Engineer: What surface does this binder cover? The target is the bacterial heterocyst frequency control protein PatD: MNAAGRWQGKSMTQFESCEQMPTLPPEYFQTYQQLQQQVTEVSQAIAENKNSASLKATVADLQTFFQTHVWILDLDELDPAVAHQVQSFNVEIDKQLRLLSMDVMFLHAAKQATTTEQRLNHMRDRLTLLLRYCHGLLENR

The starting design is a 63-residue minibinder: DVKEELAKLIAKLEKMSKRDFTEDEEDLFRALEEAIKDADAKEPEILFEMIIELIEFIKKNKQ

This is the structural model for those sequences.
Amino acid sequence: MNAAGRWQGKSMTQFESCEQMPTLPPEYFQTYQQLQQQVTEVSQAIAENKNSASLKATVADLQTFFQTHVWILDLDELDPAVAHQVQSFNVEIDKQLRLLSMDVMFLHAAKQATTTEQRLNHMRDRLTLLLRYCHGLLENR
Amino acid sequence: DVKEELAKLIAKLEKMSKRDFTEDEEDLFRALEEAIKDADAKEPEILFEMIIELIEFIKKNKQ
């Protein structure tokens, strides 16, 4: 902090750009926290053995939130490297949410136990992936 | 009429060709085939919705 630009912490861990940087401004961060919570709610509904109609409603809520609050985020205000990373995550999340929506629809149509379990397993795998994407966006390295 | 609309949608899906499908699309197409075999005439609305969603997903991925 003196005129020579020498800081006591700089020689130790004072590279703020190298140490831990938040990847997202607070309002973007809060939006992805809400997304993560809704993904968790779907996982919880499966763990609680909720019926297909309840799962469909919960997944529909998640899909709607993503489309209306996440997909529309203005990325031009972000640093270009961050914006590119966020867009890459959003594209993958969008794909997995569309697949998840179809899994729950097909779960509702399933009449055989093996088909039902196959759909539930696919849903669990997609939810694990979605949580990983959310964690990646929210992690403060 | 529901039967006629389902036939149109199935023909559209077949025209999209399975050779262009990703693994996820192939899996969902096979799941749709199983649902058609398992479903009777009781709830054609569910089959209609499944086919439309799969068609729209494939269209979005091929743009």

Analyst: It covers a helical face where target Leu99, Met102, Met105 and Phe106 form a hydrophobic strip bordered by charged residues. The binder's second and third helices lie against it. All structures and binding effects here come from computation, not measurement.

Engineer: The first trial is Ala31Ser/Glu43Leu/Phe57Pro. Binder Ala31 touches target Phe106, loop residue 43 has no steady contact, and binder Phe57 rests on target Arg98, Leu99 and Met102. Does this weaken binding?

Analyst: Yes, predicted binding falls sharply, with no reliable pose. Proline probably disrupts the third helix, though the mutations aren't separated.

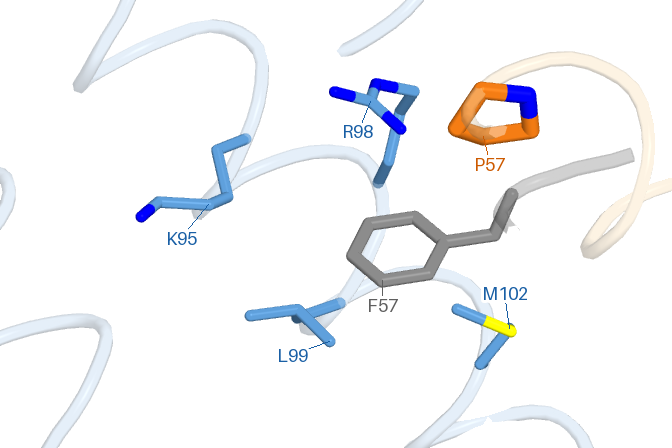
Phe57Pro overlaid on the earlier pose near target Arg98, Leu99 and Met102, with the old side chain gray, the new orange and target residues blue. Throughout, dashed lines are the polar contacts of just the one model drawn; only those that persist from model to model count as bonds in the text.

Engineer: In Glu34Gln/Glu53Ala, the first glutamate has no steady partner and the second lies on target Met102 and Met105. Which way, if any, does binding move?

Analyst: Upward in the prediction, making this the current lead. Binder Ala53 keeps both methionine contacts, Gln34 grazes the target, and binder Asn61 gains a hydrogen bond to target Arg98. Removing charge from a hydrophobic patch may help.

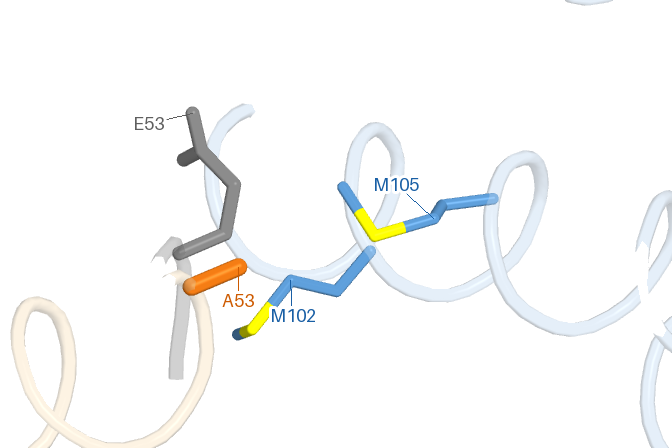
Glu53Ala beside target Met102 and Met105.

Engineer: Ala35Leu enlarges a second-helix residue with no steady contact. Does it reduce affinity?

Analyst: No, predicted affinity increases, and the mutation is kept. The leucine reaches target Ala110 and the pose shifts, bringing binder Ala39 and Asp40 against the target's loop. That fit apparently outweighs lost salt bridges to target Arg119 and Arg126.

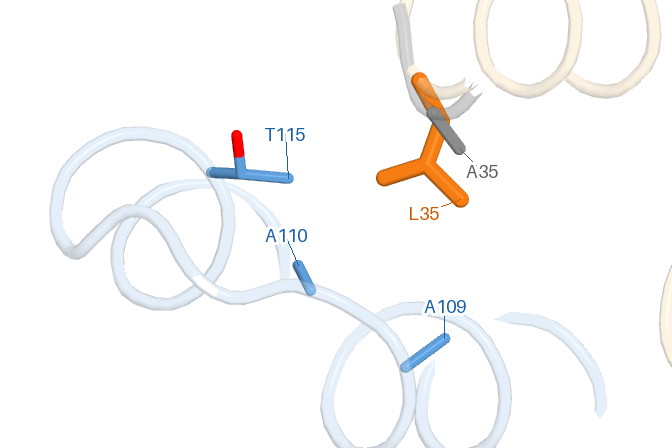
Ala35Leu beside target Ala109, Ala110 and Thr115.

Engineer: Leu35Gln/Phe57Ala replaces that leucine and the ring on target Arg98, Leu99 and Met102. It binds about as well as the current lead: true or false?

Analyst: False; it is predicted to bind far worse. No dependable pose emerges, plausibly because two hydrophobic contacts go at once.

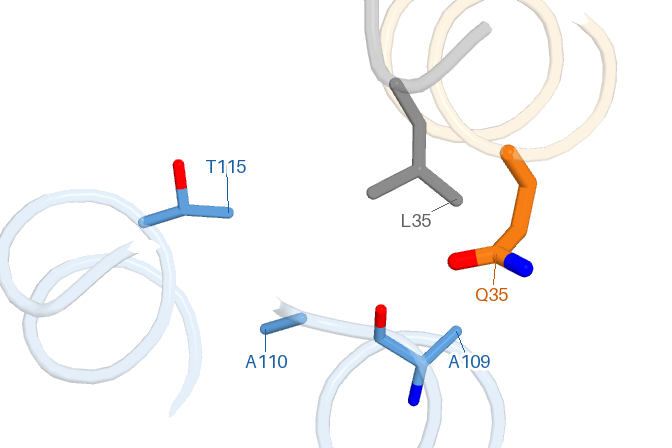
Leu35Gln near target Ala109, Ala110 and Thr115.

Engineer: Ile46Glu changes a third-helix residue resting on target Ala109. Does it cost anything?

Analyst: Yes, much of the predicted binding. The glutamate only brushes target His108 and Ala109, and binder Asp40 loses contacts with the target's loop, although both lost salt bridges return. Loosening that loop contact may be the real cost.

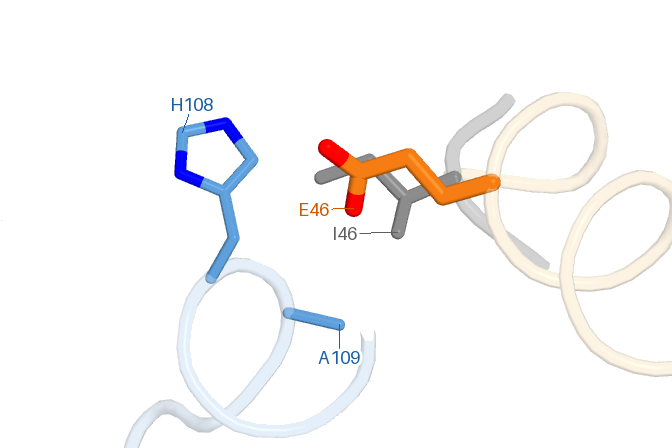
Ile46Glu beside target His108 and Ala109.

Engineer: Asp38His/Phe57Ile replaces an aspartate grazing target Gln112 and the ring on target Arg98, Leu99 and Met102. Does binding weaken?

Analyst: Yes, greatly in the model, leaving no trustworthy pose. Isoleucine may fit the ring's site poorly, but either mutation could be responsible.

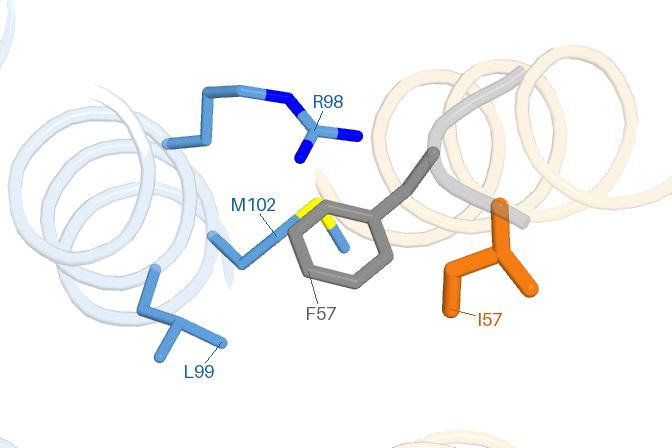
Phe57Ile overlaid on the earlier pose near target Arg98, Leu99 and Met102.

Engineer: Ile36Val trims a second-helix residue without a steady target contact. Where does binding go?

Analyst: Predicted binding stays put, so the current lead stands. Valine makes no steady contact either, which probably explains the tolerance.

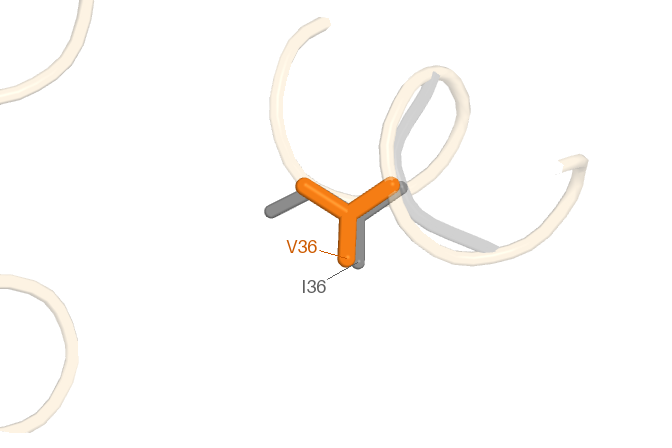
Ile36Val, with no target residue close enough to draw.

Engineer: In Leu32Pro/Lys60Gln, the leucine touches target Phe106 and the lysine lies against like-charged target Arg98. Is affinity reduced?

Analyst: Yes, computed affinity drops steeply and the pose is uncertain. Proline likely damages the second helix, masking any relief of charge repulsion.

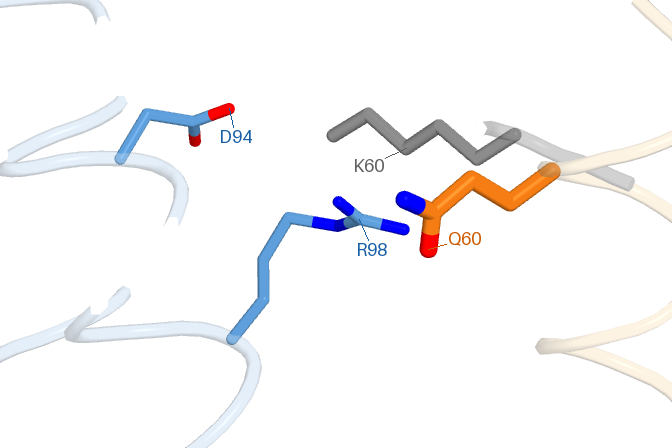
Lys60Gln overlaid on the earlier pose near target Asp94 and Arg98.

Engineer: In Asp27Glu/Ile46Glu/Met50Ile, the aspartate has no steady partner, the isoleucine touches target Ala109, and the methionine covers target Met105, Phe106 and Ala109. True or false: binding stays about equal?

Analyst: False; it is predicted to bind better and becomes the current lead. Binder Glu27 forms a salt bridge with target Arg119, perhaps through its longer reach, while binder Ile50 holds target Met105 and Phe106. Binder Glu46, harmful alone, now sits against target Ala109, so its effect seems to depend on the accompanying mutations.

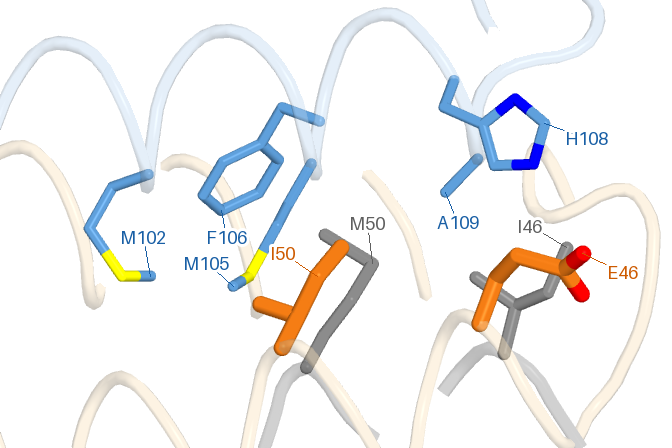
Met50Ile and Ile46Glu near target Met105, Phe106, His108 and Ala109.

Engineer: Next is Asp38Gln/Asp40Ser. Binder Asp38 grazes target Gln112, while Asp40, in the binder's loop, hydrogen-bonds to target Thr115 and the backbone of Lys111 and Gln112. Is there a cost?

Analyst: Yes, a large predicted loss. The serine merely skims target Lys111, and neighboring backbone hydrogen bonds disappear. The aspartate probably holds the two loops together.

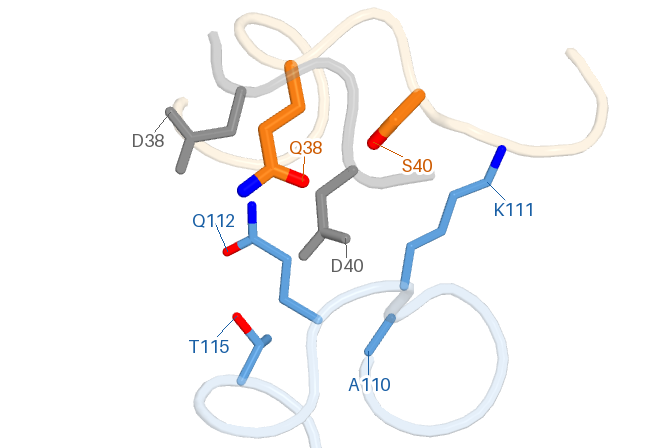
Asp40Ser and Asp38Gln near target Ala110, Lys111, Gln112 and Thr115.

Engineer: Asp40Lys/Phe57Met changes that same aspartate and the ring now on target Arg98 and Leu99. Does it weaken binding?

Analyst: Yes, modelled binding is far weaker. Methionine occupies the ring's site, but lysine hardly reaches target Ala109 and Lys111. Its amine cannot accept hydrogen bonds as a carboxylate does, which may explain much of the loss.

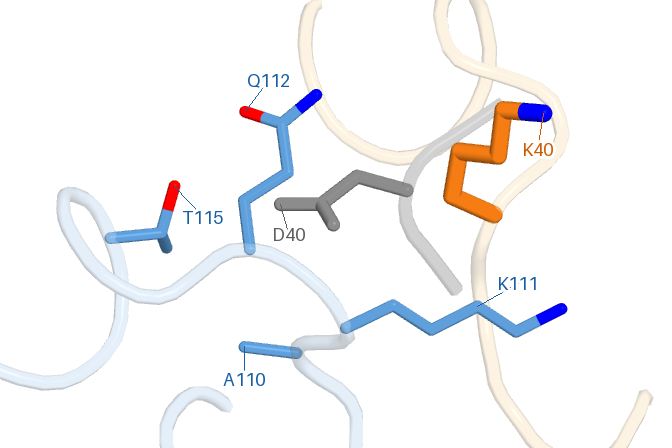
Asp40Lys near target Ala110, Lys111, Gln112 and Thr115.

Engineer: Leu32Gly/Asp38Val replaces the leucine on target Phe106 and the aspartate skimming target Gln112. Which direction does binding take?

Analyst: Steeply downward in the prediction, without a credible pose. Glycine removes packing and both newcomers favor helices less, so the second helix may suffer.

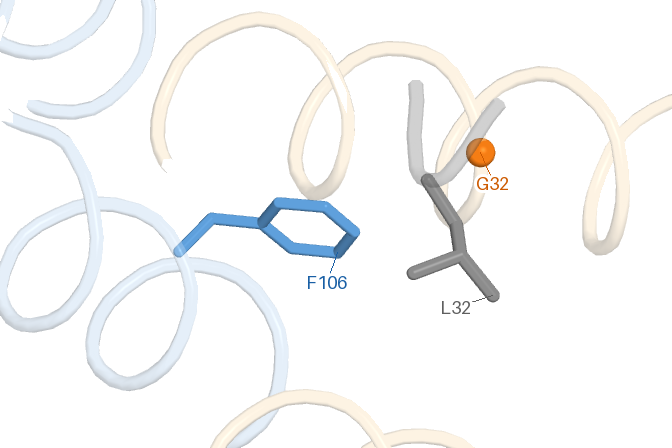
Leu32Gly overlaid on the earlier pose near target Phe106.

Engineer: Asp40Glu/Ala53Ser/Lys60Asn alters the contacts with the target's loop, its Met102 and Met105, and its Arg98, respectively. Does affinity fall?

Analyst: Yes, predicted affinity falls a long way. Serine and asparagine keep their partners, but glutamate loses target Ala110 and Thr115. Length may matter as well as charge there, though this trial doesn't isolate it.

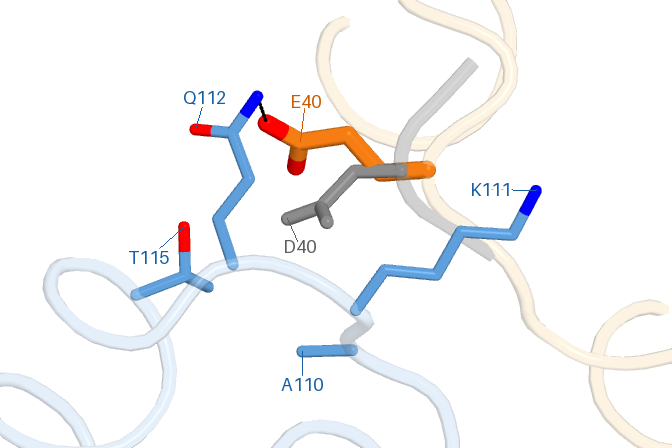
Asp40Glu near target Ala110, Lys111, Gln112 and Thr115.

Engineer: Asp38Leu/Leu54Met changes residues that only brush target Gln112 and Met102, respectively. It roughly matches the current lead: true or false?

Analyst: False; computed binding is far worse, with no reliable pose. Such light contacts don't explain the loss.

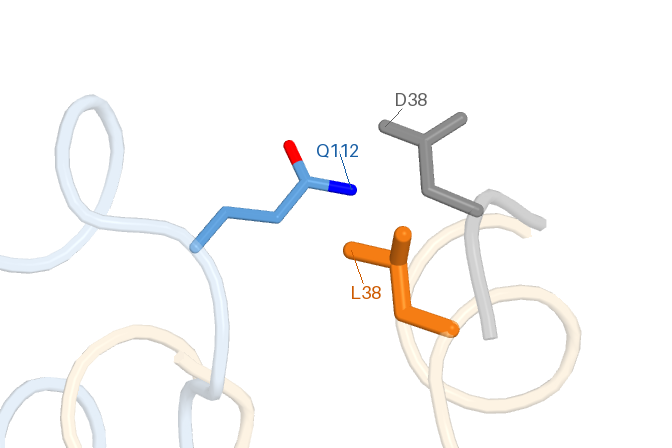
Asp38Leu overlaid on the earlier pose near target Gln112.

Engineer: Glu33Lys/Ile51Ala changes one residue in each interface helix, neither steadily touching the target. Does it cost us binding?

Analyst: No, it gains predicted binding and becomes the current lead. Neither new residue makes steady contact. Binder Phe57 regains target Met102, while binder Asp24 loses a salt bridge to target Lys95. The benefit is presumably indirect.

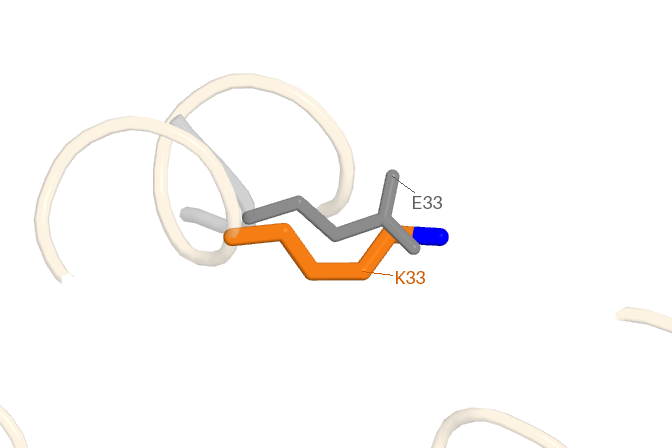
Glu33Lys, with no target residue close enough to draw.

Engineer: In Ala31Asp/Leu35Pro, both old residues touch target Phe106, and the leucine also meets target Ala110. Is binding weakened?

Analyst: Yes, it is predicted to weaken. Binder Asp31 pairs with target Arg119 in place of binder Glu27, and proline makes no steady contact. Trading salt bridges probably cannot repay the lost packing.

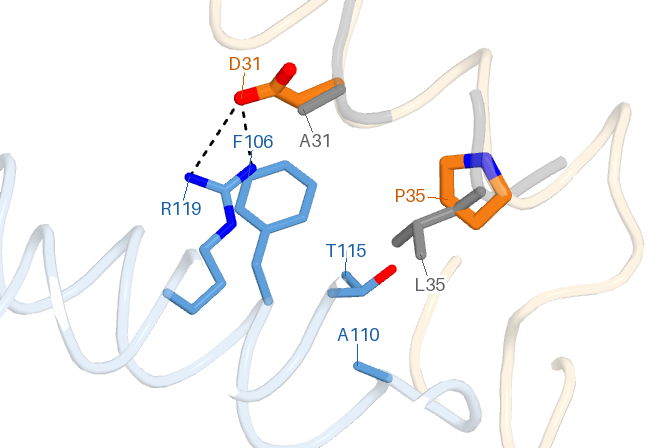
Ala31Asp and Leu35Pro near target Phe106, Ala110, Thr115 and Arg119.

Engineer: Phe57Met alone replaces the ring on target Arg98, Leu99 and Met102. How does binding move, if at all?

Analyst: Downward in the model. Methionine lands on target Phe106, Ala109 and Ala110, implying a different placement, and binder Asn61 loses its hydrogen bond to target Arg98. Methionine can fill the original site, as seen earlier, but the rigid ring may hold it more reliably.

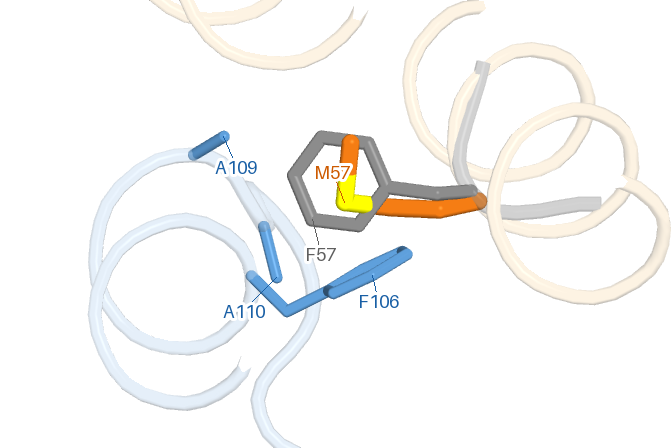
Phe57Met near target Phe106, Ala109 and Ala110, with the old binder overlaid on the new pose.

Engineer: In Ala41Arg/Glu49Ile, the loop alanine grazes target Ala109 and Lys111, while the glutamate pairs with target Lys56 and touches target Met105. Does affinity decrease?

Analyst: Yes, predicted affinity decreases greatly. The binder sits differently, and neither new residue finds a steady partner. The lost salt bridge or crowding at the loop could be responsible.

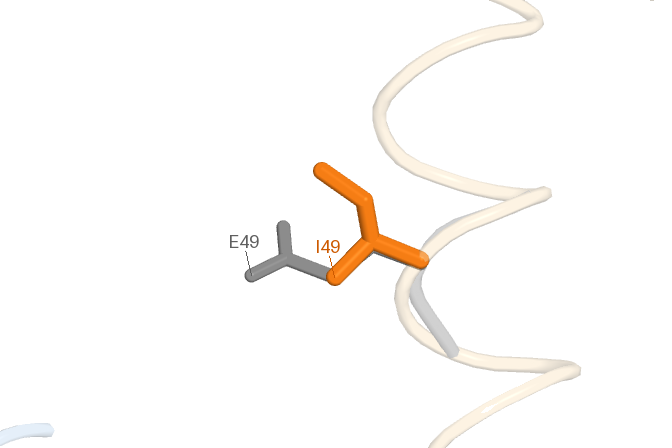
Glu49Ile with the old binder overlaid on the new pose and no target residue close enough to draw.

Engineer: Which design is best overall?

Analyst: The one carrying Asp27Glu/Glu33Lys/Glu34Gln/Ala35Leu/Ile46Glu/Met50Ile/Ile51Ala/Glu53Ala, predicted to bind far better than the start, with a confidently modelled interface: DVKEELAKLIAKLEKMSKRDFTEDEEELFRALKQLIKDADAKEPEELFEIAIALIEFIKKNKQ

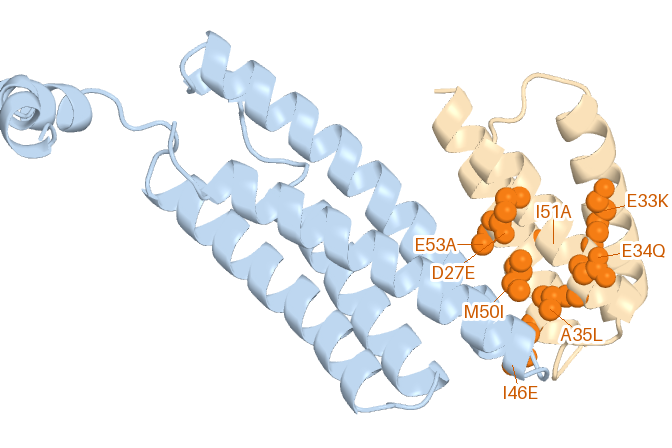
The final complex, with the target pale blue, the binder pale orange and side chains that differ from the start as orange spheres.

Engineer: What does this target want from a binder?

Analyst: The predictions favor nonpolar cover for its hydrophobic strip: binder Leu28, Ala31, Leu32, Leu35 and Ile50 around target Phe106, a small residue at binder position 53 over the methionines, and binder Phe57 against target Arg98, Leu99 and Met102. Of these, binder Leu35 and Phe57 have support from single mutations.

At the edges they favor a short carboxylate, binder Asp40, hydrogen-bonded to the target's loop, and glutamates at binder positions 27 and 49 facing target Arg119 and Lys56. Glutamate at binder position 46 is tolerated only alongside other mutations. Designs with proline or glycine in the interface helices, or with binder Asp38 or Asp40 replaced, all have weaker predicted binding, so those changes look best avoided, although each comes combined with other mutations.